# Nanobody design against a bacterial SnoaL-like protein

The target is a bacterial SnoaL-like domain-containing protein: MMTHYSDNTLKVAHQGFEFFTQGLATGEWQKFLDMLTEDFTFWFPMGEFHGLNVGKERAKEFFTYVSESFHTGIQISSLDRVTSNETTVVFEFRDEGLFLGKPYKNRVAVSFDVRGDKICSYREYFGSDGKSN

The starting binder is a nanobody, numbered sequentially along its chain: EVQLVESGGGLVQPGGSLRLSCAASGFSLRYQAMSWVRQAPGKGLEWVSYIEDLFGTINYADSVKGRFTISRDNSKNTLYLQMNSLRAEDTASYYCARISPDTGEPDVWGQGTLVTVSS

Predicted structure:
Amino acid sequence: MMTHYSDNTLKVAHQGFEFFTQGLATGEWQKFLDMLTEDFTFWFPMGEFHGLNVGKERAKEFFTYVSESFHTGIQISSLDRVTSNETTVVFEFRDEGLFLGKPYKNRVAVSFDVRGDKICSYREYFGSDGKSN
Amino acid sequence: EVQLVESGGGLVQPGGSLRLSCAASGFSLRYQAMSWVRQAPGKGLEWVSYIEDLFGTINYADSVKGRFTISRDNSKNTLYLQMNSLRAEDTASYYCARISPDTGEPDVWGQGTLVTVSS
Repeated sequence: MMTHYSDNTLKVAHQGFEFFTQGLATGEWQKFLDMLTEDFTFWFPMGEFHGLNVGKERAKEFFTYVSESFHTGIQISSLDRVTSNETTVVFEFRDEGLFLGKPYKNRVAVSFDVRGDKICSYREYFGSDGKSN
Repeated sequence: EVQLVESGGGLVQPGGSLRLSCAASGFSLRYQAMSWVRQAPGKGLEWVSYIEDLFGTINYADSVKGRFTISRDNSKNTLYLQMNSLRAEDTASYYCARISPDTGEPDVWGQGTLVTVSS
């Protein structure tokens, strides 16, 4: 079977990841938000945004909060792996920055679900090494 | 004008409980790291508790662990400190503080509320 959907999925997801990277670094999220569907959902593992979050306004709130907590931005220091199927792309990366003025480093996986030329779902996973509390 | 106003202090017997409130105005507590800090009469400042909501971090000084609980109600823009099993050594003025995202240090302080634990 020809998997033209997989080619589009990777293209859309990589464009989204590029804008996501820019948002993390700069706090300018509008390009990323413009790639999201109106029914966009995201899942985050802890804190105020723990669990399933619905809608672009909630997403804007979340990404703004991330940037405010990382005042000098978050740099992706390494993109370790990209894994995909017809609808989903998972980016495994390392990031670093200053969380509320203190050094932060982590290993993160972000999963994008793609529908058409937009991203309809976001799931974030990260571990703990006992240093980030 | 950015303000934090503490309330709920008072006189209480050892073993009793109090709930302190910290009402924020001029900014939203939502998305802010916050602390409680206390100062016993004639002593320096002692950090008590910390809360931030992005990763859900809550920390306590060893001297209050298991007895005090920090929380917030973002719809009321209010931070709380539930103090149980109070002891004479908990006698202090209690301050809430907003933690600067730039420095990790307090940048807004309340005026304090006095807690006296006495027989």

All structures and effects on binding are computed estimates that have not been tested experimentally.

## Design 1

If the starting binder carries L54F/D102T, is its binding predicted to get stronger?

Yes, it is predicted to strengthen, and this design becomes the parent, the best so far on which further mutations are made. In the binder's CDR2, Leu54 sits against the target's Phe44, Tyr65, Val66 and Phe99. Phe54 keeps those contacts and a backbone hydrogen bond to Tyr65, while also reaching Ser69 and Phe70. In CDR3, Thr102 rests against the target's His71 but lacks the hydrogen bond Asp102 makes there. A larger ring plausibly fills the aromatic patch better, though the paired mutations prevent assigning credit.

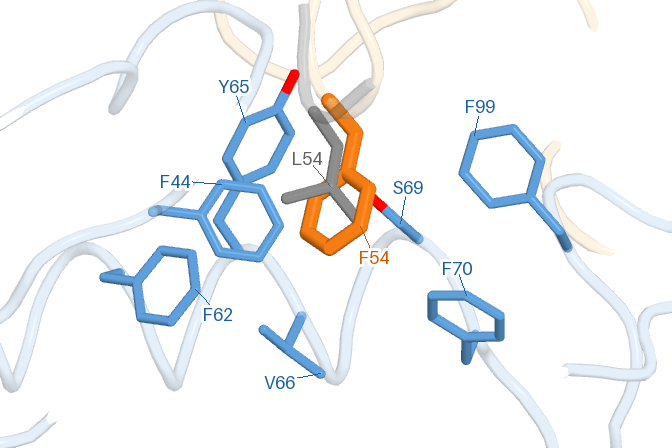
L54F is shown among target residues including Phe44, Tyr65, Phe70 and Phe99, with the old side chain gray, the new one orange and the target's residues blue. Each close-up shows one of several predicted models, with close polar atoms joined by dashes; only those that persist from model to model count as bonds in the text.

## Design 2

In terms of predicted binding, is G56R/S100H an improvement or a regression over the parent?

It is a regression. Gly56 in CDR2 only grazes the target's Gly47, whereas Arg56 hydrogen-bonds to its backbone and lies against both it and the target's His50. CDR3 position 100 hardly reaches the target's Leu100 as either serine or histidine. Elsewhere, some contacts form, but binder Phe54 leaves Phe44, and the backbone-to-backbone hydrogen bonds from binder Asp53 and Pro101 to target Glu48 and Gly101 disappear. The bulkier residues may gain peripheral contacts at the expense of the central fit.

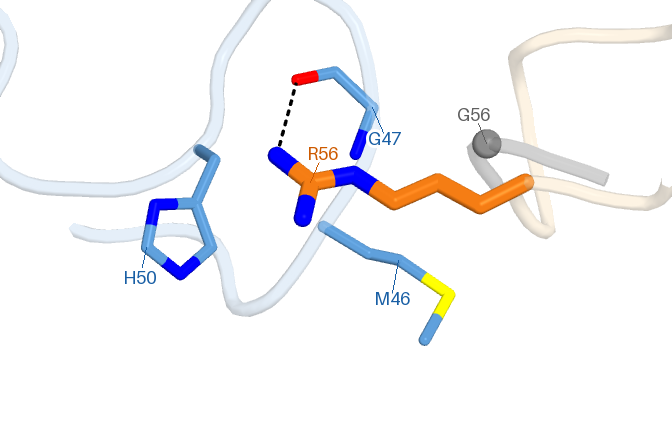
G56R is shown beside the target's Met46, Gly47 and His50.

## Design 3

Does Y50N/D53E make the modeled binder–target association less stable?

Yes, it becomes far less stable, and no reliable binding arrangement emerges. In the parent's CDR2, Tyr50 only brushes the target's Leu100, while Asp53 pairs its backbone with the target's Glu48 despite their like charges. Glutamate keeps that negative charge on a longer side chain, and losing the tyrosine ring could unsettle the binder's own loop. Either explanation is conjecture without a dependable structure.

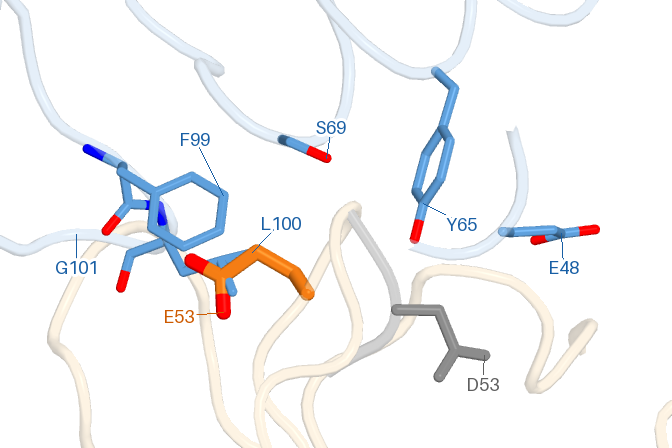
D53E is overlaid on the parent's pose near the target's Glu48, Tyr65 and Leu100.

## Design 4

If we make T103F, do we lose predicted affinity?

Yes, predicted affinity falls. Thr103 in CDR3 skims the target's Leu100 and Gly101, and Phe103 skims only Gly101. The large hydrophobic ring finds no surface to bury itself against, although so small a change in contacts does not fully explain the loss.

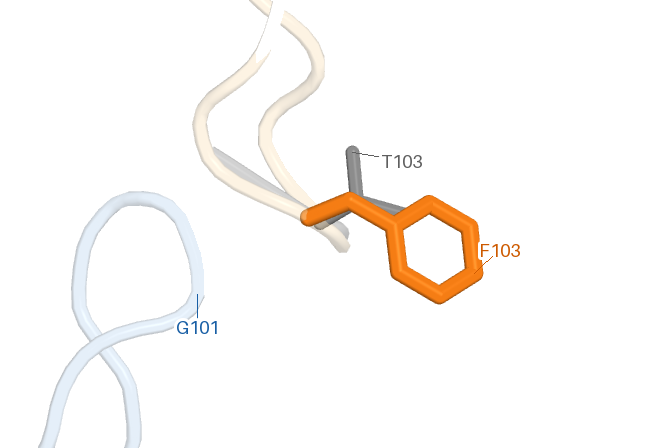
T103F is shown with the target's Gly101.

## Design 5

If the binder carries R30Y/D53A, is binding expected to get stronger?

No, it is expected to weaken greatly, and the complex cannot be modeled with confidence. The parent's Arg30, in CDR1, forms salt bridges with the target's Glu48 and Glu61, even though the target's positive Arg58 is close. Tyrosine cannot supply those bridges. Alanine removes the negative charge of binder Asp53 but may also change how CDR2 folds. The lost salt bridges are a reasonable suspect, though neither mutation is isolated.

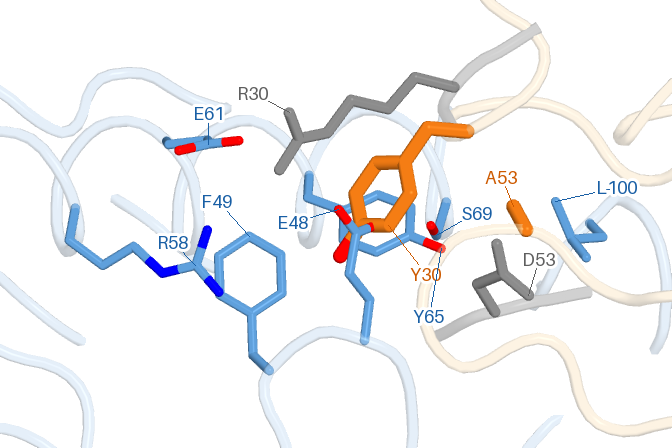
R30Y/D53A is overlaid on the parent's pose near the target's Glu48, Arg58, Glu61 and Tyr65.

## Design 6

Judged by predicted binding, is E52D an improvement or a regression?

It is a regression. Glu52 in CDR2 lies against the target's Phe99 and Leu100, while Asp52 reaches only Phe99. Binder Pro101 also loses its backbone hydrogen bond with the target's Gly101. Since the charge is unchanged, length probably matters: glutamate's extra methylene offers more nonpolar surface to these hydrophobic neighbors.

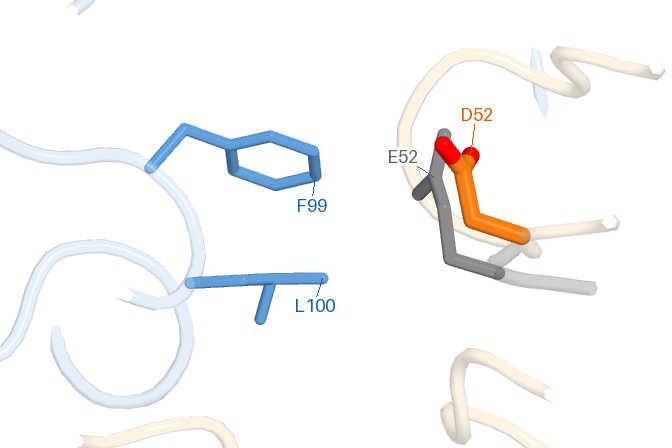
E52D is shown beside the target's Phe99 and Leu100.

## Design 7

Does S100G/P101T make the predicted association less stable?

No, predicted stability is about the same, and the parent is retained. In CDR3, Gly100 is as marginal to the interface as Ser100. Thr101 preserves proline's backbone bond with the target's Gly101, adds a backbone hydrogen bond to His71 and settles against Leu100. Binder Arg30 also moves against the target's Glu48. Introducing glycine and removing proline both tend to loosen a loop, which may offset the added contacts.

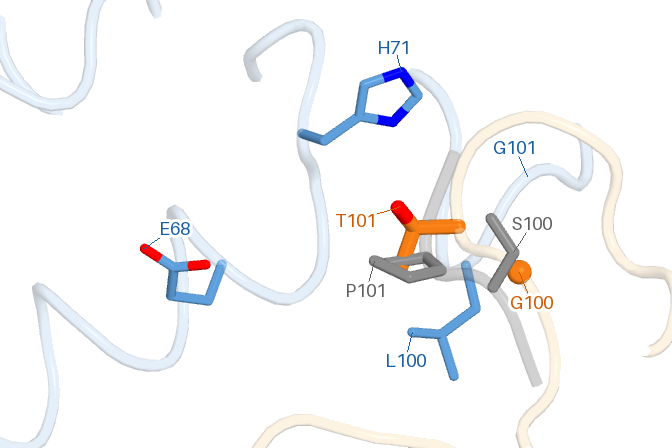
S100G/P101T is shown near the target's Glu68, His71, Leu100 and Gly101.

## Design 8

If we make R30L/T102D, is affinity expected to drop?

Yes, it is expected to drop. Binder Leu30 touches the target's Glu48 but cannot replace arginine's salt bridges to Glu48 and Glu61. Binder Asp102 regains the hydrogen bond with the target's His71, while binder Ala33 gains and Glu52 loses contact with the target's Leu100. The restored bond does not rescue the design, which is consistent with a need for positive charge at position 30, although both mutations may contribute.

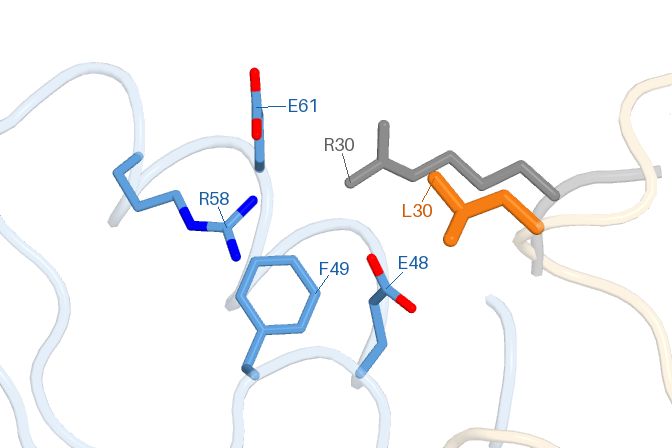
R30L is shown with the target's Glu48, Phe49, Arg58 and Glu61.

## Design 9

If the binder carries Y31L, does its modeled binding get stronger?

Yes, it gets much stronger in the model, and this design becomes the parent. Tyr31 in CDR1 hydrogen-bonds to the target's Glu61 and rests against Tyr65. Leu31 gives up the bond but nestles among the target's Glu48, Phe49 and Tyr65. A compact, branched side chain seems to fit between this target loop and helix better than a long aromatic one. The gain comes even though binder Glu52 loses its contact with the target's Leu100.

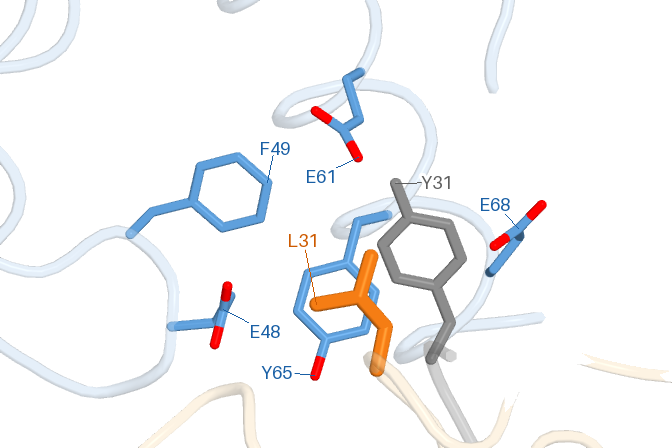
Y31L is shown among the target's Glu48, Phe49, Glu61 and Tyr65.

## Design 10

In terms of predicted binding, is L31Q/F54G an improvement or a regression over the parent?

It is a large regression, with no trustworthy model of the complex. Glutamine puts a polar amide where binder Leu31 meets the target's Glu48, Phe49 and Tyr65. Glycine removes the binder's Phe54 ring from the target's Phe44, Tyr65, Val66, Phe70 and Phe99. Both mutations probably sacrifice hydrophobic burial, but their shares cannot be separated.

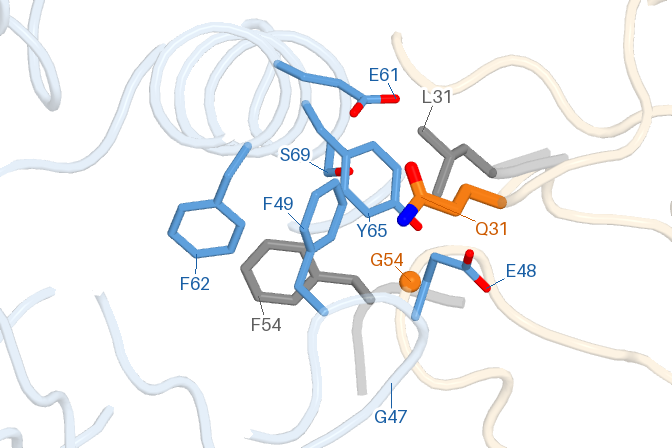
L31Q/F54G is overlaid on the parent's pose near the target's Glu48, Phe49, Phe62 and Tyr65.

## Design 11

Does R30L/Y50H make the computed association less stable?

Yes, it becomes much less stable, and the binder has no dependable placement. Leucine again removes the charge that lets binder Arg30 bridge to the target's Glu48 and Glu61. Histidine replaces binder Tyr50, which has only a glancing contact with the target's Leu100. Design 8 retains a pose with Leu30, so the mutation at position 50 may add to the damage, though the parents differ too.

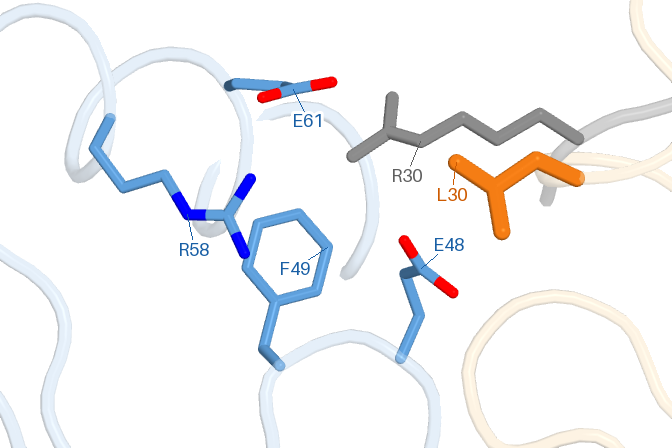
R30L is overlaid on the parent's pose beside the target's Glu48, Phe49, Arg58 and Glu61.

## Design 12

If we make Q32K/D53N, do we lose predicted affinity?

No, we gain predicted affinity, and this design becomes the parent. CDR1 position 32 makes no consistent target contact as glutamine or lysine. In CDR2, Asn53 keeps the backbone pairing with the target's Glu48 while removing aspartate's like charge beside it. Relief of repulsion is a plausible cause, but lysine also makes the binder more positive and could help at a distance.

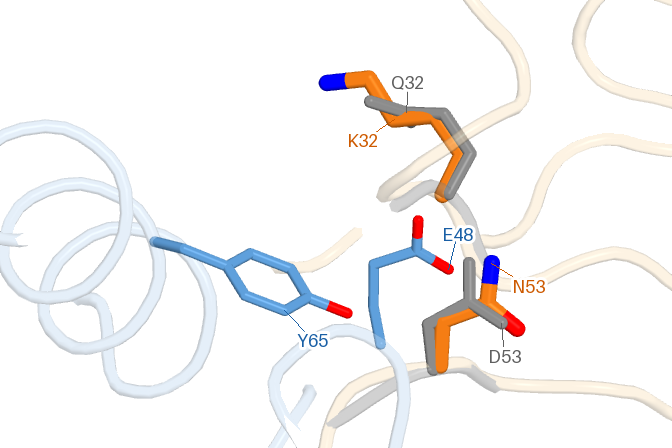
Q32K/D53N is shown with the target's Glu48 and Tyr65.

## Design 13

If the binder carries L31Y, is binding predicted to strengthen?

No, it is predicted to weaken instead. Binder Leu31 contacts the target's Glu48 and Tyr65 in this parent, whereas Tyr31 contacts Phe49 and Tyr65. Binder Glu52 and Phe54 pick up the target's Leu100 and Ser69, respectively, without making up the difference. This reversal of Design 9 supports the inference that leucine's shape suits the space beside Glu48.

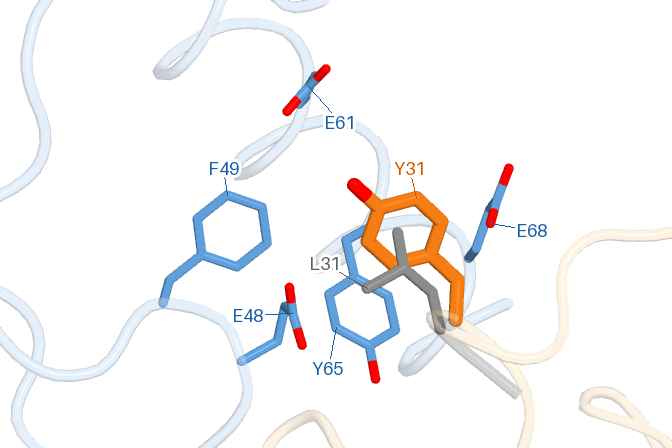
L31Y is shown among the target's Glu48, Phe49, Glu61 and Tyr65.

## Design 14

For modeled binding, is N53Y an improvement or a regression?

It is neither, performing on par with the parent, which stays in place. Binder Tyr53 makes the same backbone-to-backbone hydrogen bond with the target's Glu48 as Asn53. Binder Leu31 gains a backbone hydrogen bond to the target's Tyr65, while Arg30 lies less snugly against Glu48. Position 53 appears to work mainly through its backbone, which would explain why neutral side chains of such different sizes are accepted.

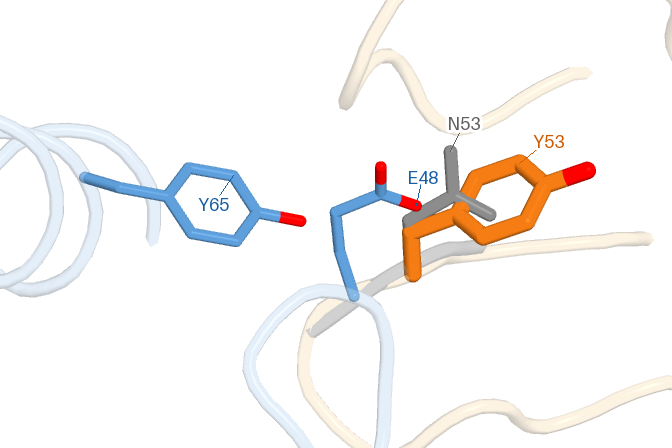
N53Y is shown beside the target's Glu48 and Tyr65.

## Design 15

Does P101Q make the predicted association less stable?

No, predicted stability is about the same, so the mutation is not carried forward. In this parent, CDR3 residue Pro101 only brushes the target's Glu68, Ser69, His71, Leu100 and Gly101. Gln101 rests more firmly against Leu100, to no clear benefit. Together with Design 7, this suggests a tolerant position at the edge of the interface.

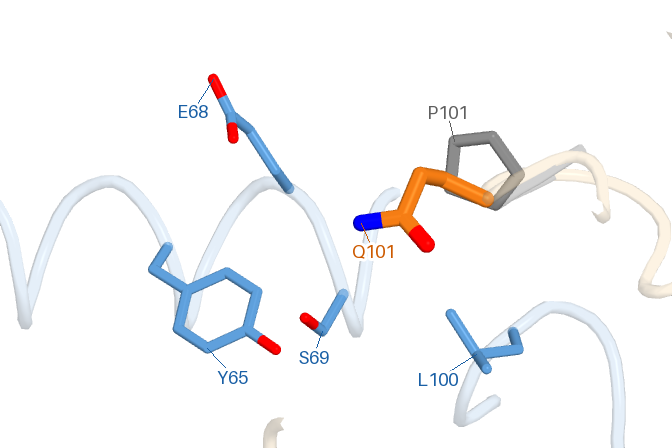
P101Q is shown near the target's Tyr65, Glu68, Ser69 and Leu100.

## The resulting binder

Design 12 is the best overall, carrying Y31L/Q32K/D53N/L54F/D102T: EVQLVESGGGLVQPGGSLRLSCAASGFSLRLKAMSWVRQAPGKGLEWVSYIENFFGTINYADSVKGRFTISRDNSKNTLYLQMNSLRAEDTASYYCARISPTTGEPDVWGQGTLVTVSS

Its interface is modeled with confidence, and its predicted binding is far better than that of the starting nanobody.

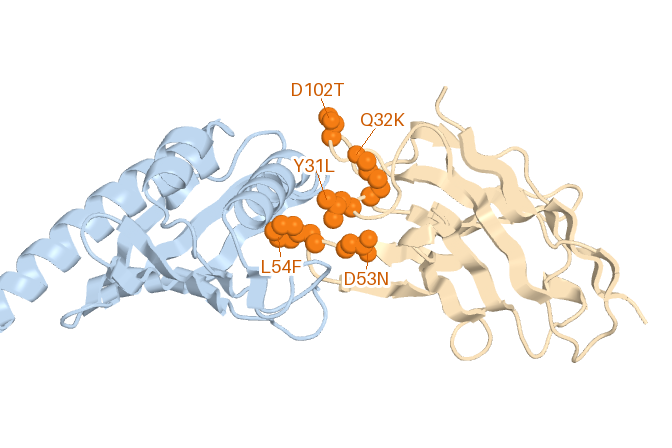
The whole final complex is shown with the target pale blue, the binder pale orange and the side chains that differ from the start as orange spheres.

## What this target wants from a binder

The predictions favor a hydrophobic center in CDR2. Binder Phe54 covers the target's Phe44, Tyr65, Val66, Phe70 and Phe99, while binder Phe55, never mutated here, meets Phe70, Phe99, Tyr104 and Phe126. Beside them, binder position 52 does better with glutamate than aspartate. In CDR1, leucine over tyrosine at position 31 is the best-supported preference, holding in both directions.

Around the target's Glu48, the models favor positive or neutral partners. Binder Arg30 forms salt bridges with Glu48 and Glu61, framework Arg72 also bridges to Glu48, and position 53 supplies a backbone hydrogen bond with either asparagine or tyrosine. In CDR3, Thr102 rests on the target's His71 and Gly104 pairs its backbone with the target's Leu100, while binder position 101 tolerates change.

The predictions discourage phenylalanine at binder position 103. They also disfavor replacing Arg30 or Tyr50, removing the Phe54 ring, and adding bulk at positions 56 and 100, although each of those warnings rests on paired mutations.